Student: The target is a copper-binding protein from Caulobacteraceae: MEGIGVVRAIDPAAGRITISYEPIEHLNWPSGTMPFRVGKTALLEGMTVGTKVRFRLESQEITDLKPF
The starting antibody Fv, numbered sequentially along each chain, is: VH: QVQLQQSGGGSVKPGGSLKLSCSASGFTISNGEMSWVRQTPEKRLEWVASMSLEDMTQYPDTVKGRFTISRDTVKNIVYLQMSSLRSEDTAMYYCVRYGIYNRYWGQGTTVTVSS VL: DVLLTQTPLSLPVSLGEQASISCRSSQSLGDDPKFTLLEWYLQKPGQSPKLLIYKVSNRASGVPDRFSGSGSGTDFTLKISRVEAEDLGIYYCFQLTQLPLTFGGGTKLEIK

Folding the sequences together gives this model.
């Protein structure tokens, strides 16, 4: 599934990124804040708190993460 | 209409365990964020568990390792398994379903932990 | 952890008066309303809490327009333009912008 959010925290050592995301309308899912695990630590390169991102979530991991 | 019916509360001694149930009707629990919130005797509200996107779970440090949120999507029930209970866990426990524009709360289930 | 401090703790009002309740966050919850996940709840006596406001200023379904929310950063306010008897109870702010999720301590709205 795909979402849009803002980076709230980054923990590179744990491979995690906390994102506050907008509602995911096609899933009828509300806004929330979650500490997502990334599939590759390279996805966290260049990320800072406050960056607006698009992300893809698969099998409880972020598999694509891009600023916009 | 969305409805959450709770059960499973009671009195236990410290160190004991309880499993709370929250039966949902009017929606499918796999389609929404579910959480548990407790209200202490002093009327403070505390978040204690969430089950969110792709069944990922989150807990505050105060209950992490002792409480487990789970769900049975066939029976449409959300559970809170509580273990190693302490006197400070005494509260009214609510299950909550999060919609985009609304929140739905169960009626509450009392848990009392005392010697 | 984000501490939400509500003032006042008790707010006596006459029916028809305006009421104003403050929620102050120990950390900024941001200034972009799309991502400032600050909510207000009312718990009437003997009932479960009910959502009034989400994302700072959006009224939940069925909530009368006499309720309004505002604020950004660390300072948030709930206003009730003309208090009715059905508005009595305990008001809580709640934030979902930072983990762990936290509630304010509550403000009891009661008849003067």
């Amino acid at each position: 599934m795909e979402g849009i959010g803002v980076v709230r925290a980054i923990d590179p050592a744990a491979g995690r990124i906390t994102i506050s995301y907008e509602p995911i309308e096609h899933l009828n899912w509300p806004s929330g804040t979650m500490p997502f695990r990334v599939g590759k630590t390279a996805l966290l390169e260049g990320m800072t708190v406050g960056t607006k991102v698009r992300f893809r979530l698969e099998s409880q991991e972020i598999t694509d993460l891009k600023p916009f | 209409q969305v409805q959450l019916q709770q059960s499973g509360g009671g009195s236990v001694k410290p160190g004991g365990s309880l499993k709370l149930s929250c039966s949902a009707s009017g929606f499918t629990i796999s389609n929404g964020e579910m959480s548990w919130v407790r209200q202490t005797p002093e009327k403070r509200l505390e978040w204690v568990a969430s089950m969110s996107l792709e069944d990922m779970t989150q807990y505050p440090d105060t209950v992490k390792g002792r409480f487990t949120i789970s769900r049975d999507t066939v029976k449409n029930i959300v559970y809170l398994q509580m273990s190693s209970l302490r006197s400070e866990d005494t509260a009214m426990y609510y299950c909550v379903r999060y919609g985009i524009y609304n929140r739905y709360w169960g009626q509450g289930t009392t848990v009392t932990v005392s010697s | 952890d984000v501490l939400l401090t509500q003032t006042p703790l008790s707010l006596p009002v006459s029916l028809g008066e305006q009421a104003s309740i403050s929620c102050r966050s120990s950390q900024s919850l941001g200034d972009d309303p799309k991502f400032t996940l600050l909510e207000w709840y009312l718990q009437k006596p003997g009932q479960s809490p009910k959502l009034l406001i989400y994302k700072v200023s959006n009224r939940a379904s069925g909530v009368p327009d006499r309720f309004s929310g505002s604020g950004s950063g660390t300072d948030f306010t709930l206003k009730i333009s003309r208090v009715e008897a059905e508005d009595l109870g305990i008001y809580y702010c709640f934030q979902l912008t930072q983990l762990p999720l936290t509630f304010g301590g509550g403000t009891k709205l009661e008849i003067k």

Tutor: All structures and binding effects here are computed estimates, untested by experiment.

Student: VH L53 nestles among target M1, Y21, I24, W29, F36 and L57, VH N31 grazes the target, and VL T97's backbone hydrogen-bonds to target S20. Would VH N31->M/VH L53->V/VL T97->V mature affinity?

Tutor: No, predicted affinity erodes sharply. No reliable pose emerges, but valine may underfill that hydrophobic pocket.

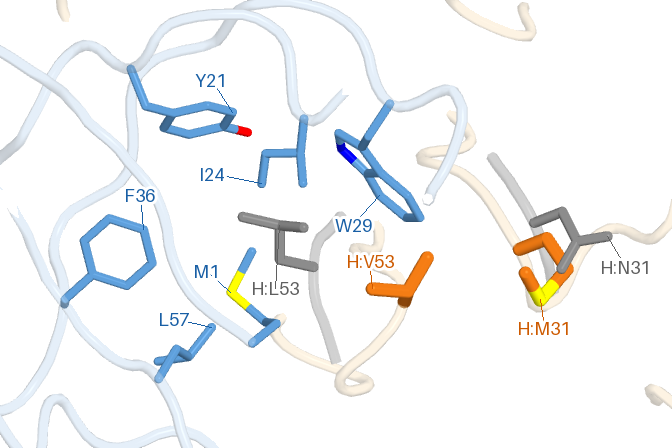
VH L53->V/VH N31->M near target Y21, W29 and L57, with old side chains gray, new ones orange and target residues blue. In every panel, a dashed line is a polar contact in that particular model; the description keeps to bonds found in a majority of the models.

Student: VH S52 hydrogen-bonds to target Y21, and VH M56 lies against target M34, F36, L57 and Q60. What does VH S52->W/VH M56->Y do to engagement?

Tutor: It probably weakens it. Both rings reach target M34 and F36, but VH L53 loses target Y21, I24 and F36, suggesting the added bulk displaces it.

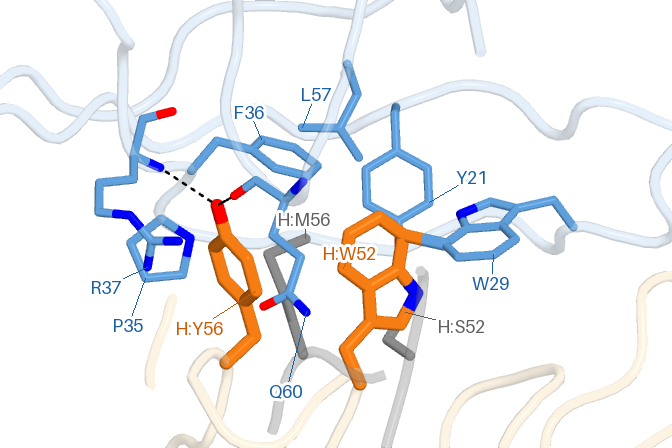
VH S52->W/VH M56->Y near target Y21, W29 and F36.

Student: VH G99 brushes target P30, and VL L29 brushes target R8. Does the VH G99->P/VL L29->M mutant bind less well than the current lead?

Tutor: Yes, far less well by prediction, with no trustworthy pose. Proline might distort CDR-H3.

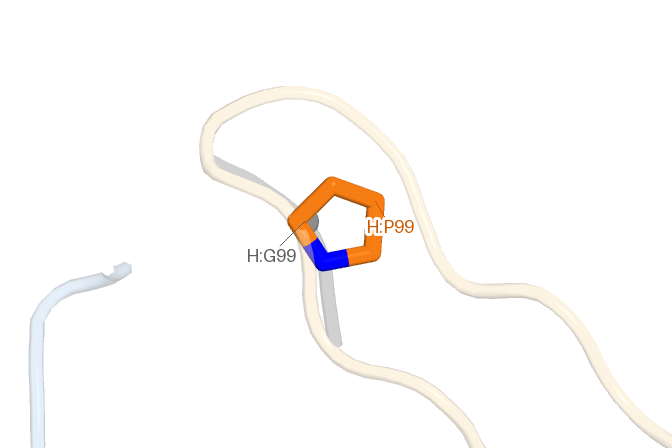
Close-up of VH G99->P.

Student: VL D32 forms a salt bridge with target K52, and VL F35 covers target G5, V6 and E22. Is VL D32->W/VL F35->W affinity-maturing?

Tutor: No, modelled affinity falls steeply, and the placement is uncertain. The salt bridge cannot survive, and two tryptophans may crowd this surface.

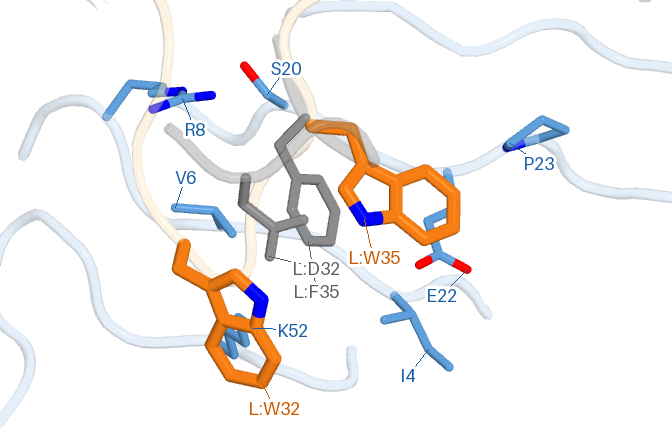
VL D32->W/VL F35->W near target V6, E22 and K52.

Student: VH G32 skims target W29, VH I100 contacts target P23, E25, N28 and W29, and VL L99 meets target T33 and P35. Predict engagement for VH G32->A/VH I100->V/VL L99->I.

Tutor: Probably much weaker. These substitutions are conservative, and there is no dependable pose to explain the loss.

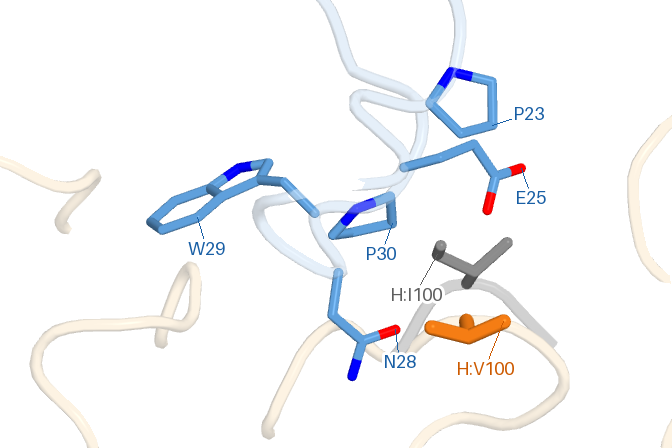
VH I100->V near target P23, N28 and W29.

Student: VH L53 fills the pocket, VH M56 adjoins it, and VL L29 grazes target R8. Does VH L53->K/VH M56->F/VL L29->G bind less well?

Tutor: Yes, predicted binding is far poorer, without a convincing pose. Burying lysine's charge among hydrophobic residues is a plausible cost.

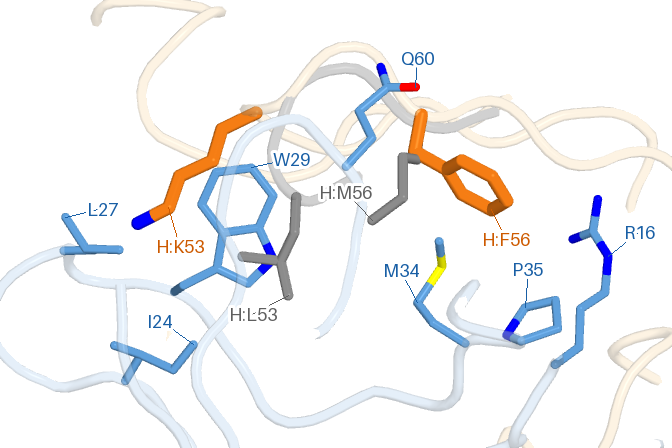
VH L53->K/VH M56->F near target I24, W29 and M34.

Student: VL L29 lightly touches target R8, while VL F35 rests on target G5, V6 and E22. Would VL L29->M/VL F35->L mature affinity?

Tutor: Yes, predicted affinity improves, and this becomes the current lead. VL L35 adds target S20 and Y21 and keeps the backbone hydrogen bond to target R8, while VL M29 stays peripheral. Leucine may fit better than the flat ring, outweighing lost links from VL K34 to target E22 and VL K55 to target S31.

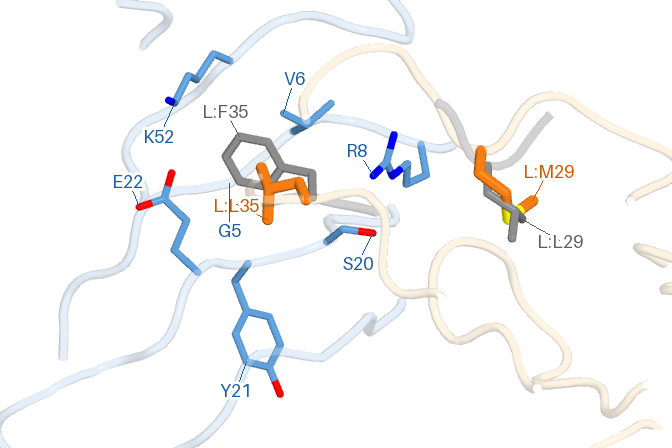
VL L29->M/VL F35->L near target R8, S20 and Y21.

Student: VH E33 leans on target W29, VH N31 skims target L27 and W29, and VL K34 now just reaches target E22. How does VH N31->L/VH E33->T/VL K34->Y affect engagement?

Tutor: It probably weakens greatly. The pose is unresolved, though threonine may be too short to reach target W29.

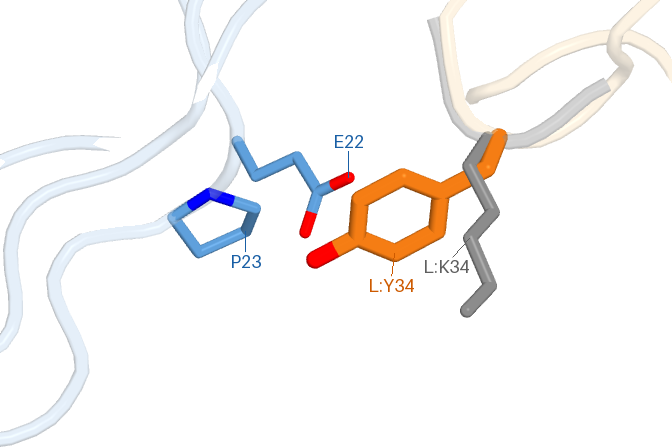
VL K34->Y near target E22 and P23.

Student: VH Q58 contacts target M34 and P35, and VL L35 spans target G5, V6 and S20 through E22. Does VH Q58->E/VL L35->F bind less well?

Tutor: Yes, it is expected to. The restored phenylalanine gains target K52 but gives up target S20 and Y21, consistent with leucine fitting better. VH E58 keeps glutamine's contacts, although VH M56 loses target M34.

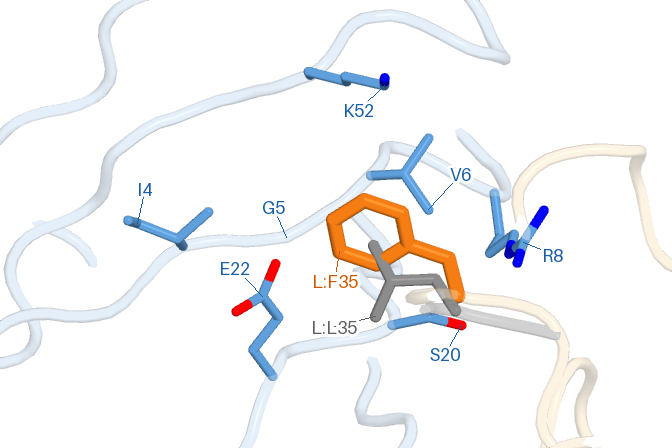
VL L35->F near target S20, E22 and K52.

Student: VH S52 hydrogen-bonds to target Y21, and VH Q58 sits on target M34 and P35. Is VH S52->F/VH Q58->E affinity-maturing?

Tutor: No, computed affinity drops heavily. VH F52 takes over target M34 and P35, VH E58 merely grazes target R16, and VH L53 loses target Y21 and I24. Again, a ring replacing this serine seems to unseat the neighboring leucine.

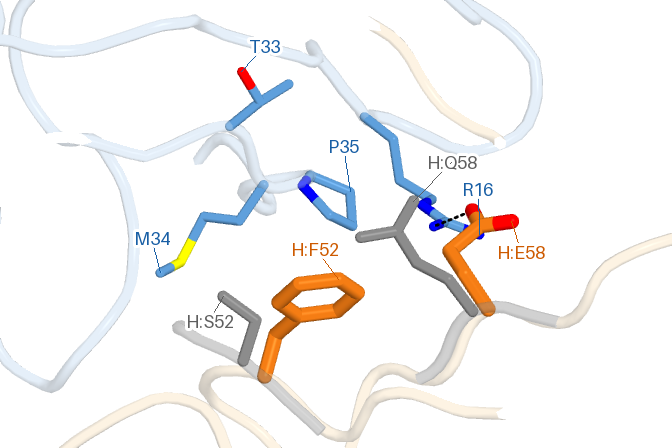
VH S52->F/VH Q58->E near target R16, M34 and P35.

Student: VH G99 brushes target P30, VL K34 brushes target E22, and VL L96's backbone hydrogen-bonds to target T33. Predict engagement for VH G99->E/VL K34->R/VL L96->F.

Tutor: Probably much stronger, making this the current lead. VL F96 keeps that bond and settles onto target G32, whose lack of a side chain may let a ring approach closely. VL T97 gains a backbone hydrogen bond to target R8. However, VH E99 stays marginal, VL R34 nears the like-charged target K52, and VL D32 loses its salt bridge, so contacts only partly explain the gain.

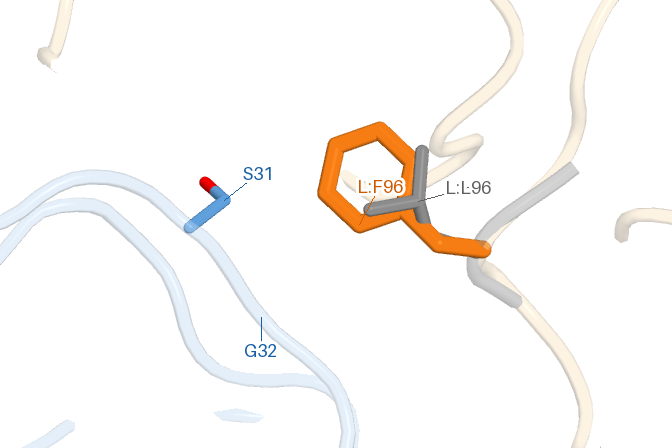
VL L96->F near target S31 and G32.

Student: VH L53 occupies the pocket, and VL T97's backbone bonds to target R8 and S20. Does VH L53->P/VL T97->Q bind less well than the current lead?

Tutor: Yes, much less well in the prediction, which yields no credible pose. Proline may both bend CDR-H2 and leave the pocket underfilled.

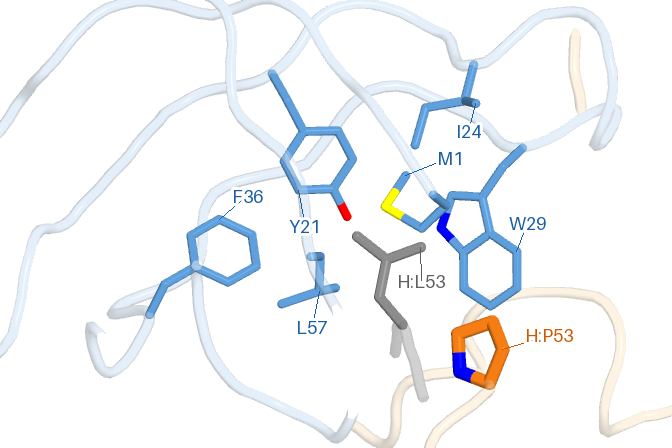
VH L53->P near target Y21, I24 and W29.

Student: VH E54 touches target L57 and hydrogen-bonds to the backbone of target S59 and Q60. VH D55 grazes target Q60, and VH Q58 contacts target T33, M34 and P35. Would VH E54->Y/VH D55->T/VH Q58->L mature affinity?

Tutor: Yes, modelled affinity rises, and this mutant becomes the current lead. VH Y54 lies against target M1, L57 and S59, VH T55 stays peripheral, and VH L58 retains only target P35. VL D32 regains its salt bridge, though VH L53 loses target F36. Covering the pocket's nonpolar rim may repay the lost hydrogen bonds.

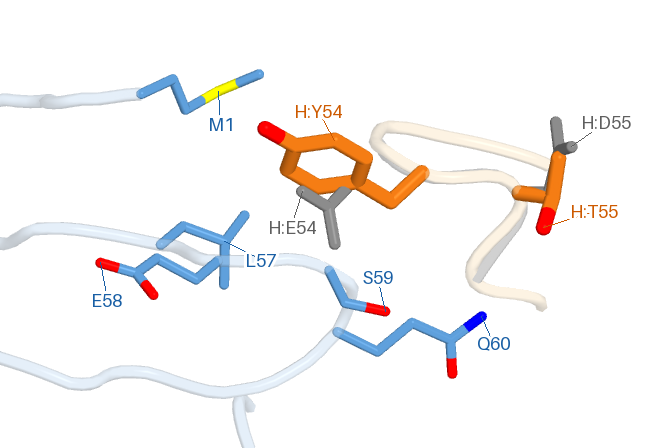
VH E54->Y/VH D55->T near target M1, L57 and Q60.

Student: VH S52 bonds to target Y21, VH M56 meets target M34, F36 and Q60, and VH E99 skims target P30. What happens to engagement with VH S52->M/VH M56->Q/VH E99->F?

Tutor: It probably becomes far weaker. No pose is reliable, but losing serine's hydroxyl and putting an amide on a hydrophobic patch could both hurt.

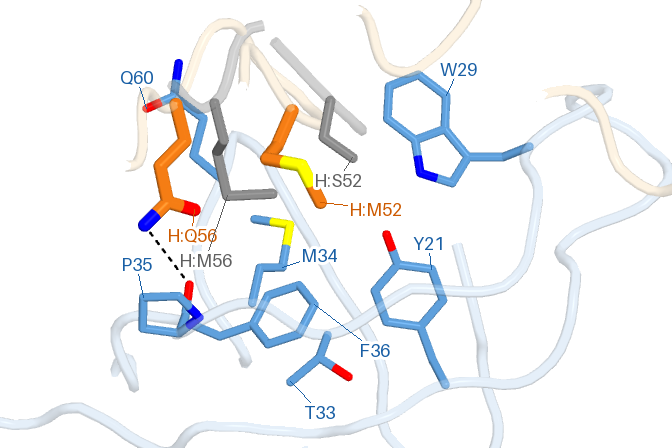
VH S52->M/VH M56->Q near target Y21, M34 and F36.

Student: VH L53 contacts target Y21, I24, W29 and L57, and VL L99 contacts target T18, T33 and P35. Does VH L53->Y/VL L99->F bind less well?

Tutor: Yes, by a large predicted margin. VH Y53 reaches only target L27 and W29, VL F99 just grazes target T33, and VH S52 loses its hydrogen bond. Neither ring seems to fit where leucine does.

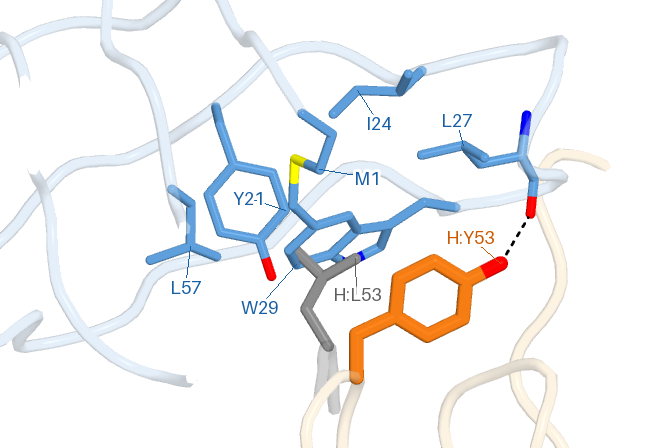
VH L53->Y near target Y21, L27 and W29.

Student: VH G32 skims target W29, VH Y98 skims target P30, and VL L37 covers target S31 and G32. Is VH G32->D/VH Y98->N/VL L37->S affinity-maturing?

Tutor: No, predicted affinity erodes severely. The binder shifts, both new VH residues stay marginal, VL S37 hardly reaches target S31, and VH I100 loses target W29. The smaller side chains may remove support along this target loop.

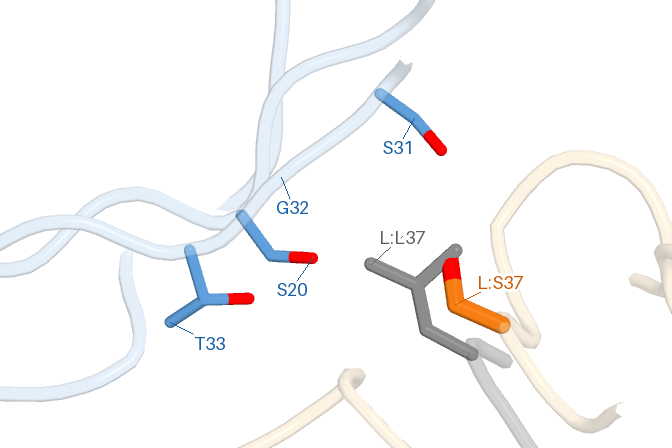
VL L37->S near target S31 and G32.

Student: VH L53 sits in the pocket, VH I100 on target P23 and N28 through P30, and VL F96 on target G32. Predict engagement for VH L53->F/VH I100->V/VL F96->Y.

Tutor: Probably weaker. VH V100 adds a backbone hydrogen bond to target N28, and VL Y96 adds target S31. But VH F53 trades target I24 for M1, and VL T97 and Q98 lose links to target R8, which may outweigh those additions.

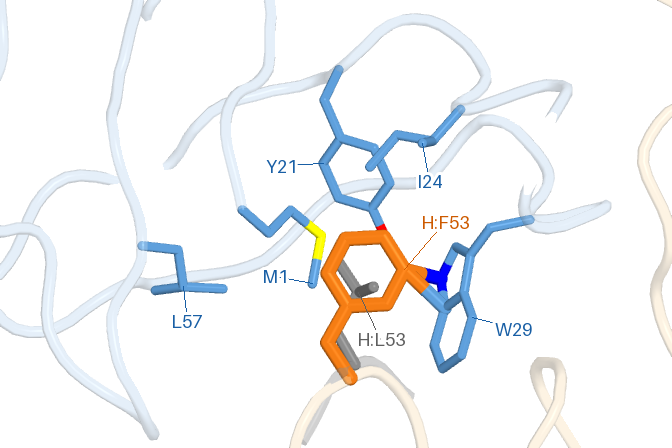
VH L53->F near target M1, I24 and W29.

Student: Which design is best overall?

Tutor: The current lead, carrying VH E54->Y/D55->T/Q58->L/G99->E and VL L29->M/K34->R/F35->L/L96->F. Its interface is modelled confidently, and it is predicted to bind far better than the start: VH: QVQLQQSGGGSVKPGGSLKLSCSASGFTISNGEMSWVRQTPEKRLEWVASMSLYTMTLYPDTVKGRFTISRDTVKNIVYLQMSSLRSEDTAMYYCVRYEIYNRYWGQGTTVTVSS VL: DVLLTQTPLSLPVSLGEQASISCRSSQSMGDDPRLTLLEWYLQKPGQSPKLLIYKVSNRASGVPDRFSGSGSGTDFTLKISRVEAEDLGIYYCFQFTQLPLTFGGGTKLEIK

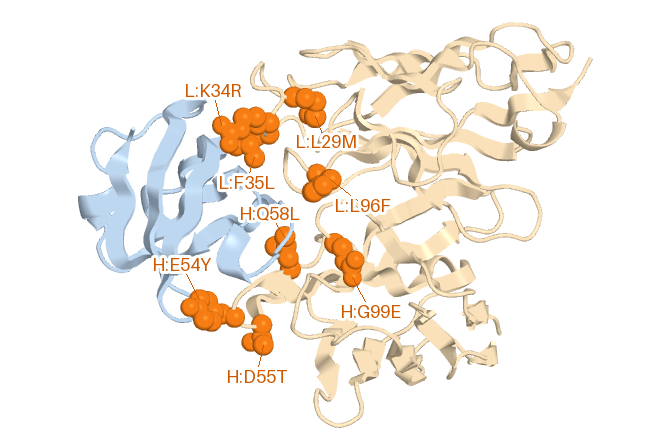
The final complex, with the target pale blue, the binder pale orange and substituted side chains as orange spheres.

Student: What does this target want from a binder?

Tutor: Substitutions come in groups, so individual preferences are inferences. In VH, the predictions favor L53 in the pocket of target Y21, I24, W29 and L57, beside a small, hydrogen-bonding VH S52. Aromatic VH Y54 and hydrophobic VH M56, L58 and I100 cover the surrounding surface.

In VL, they favor L35 against target S20 and Y21, aromatic VL F96 over target G32, and leucines at VL 37 and 99. Backbone hydrogen bonds to target R8, S20 and T33 complete the fit, with salt bridges from VL D32 to target K52 and, in the final model, VL R34 to target E22.

They disfavor mutants that enlarge VH S52, replace VH L53 with something smaller, charged or aromatic, shrink VH I100 or VL L37, or put proline at VH 53 or 99.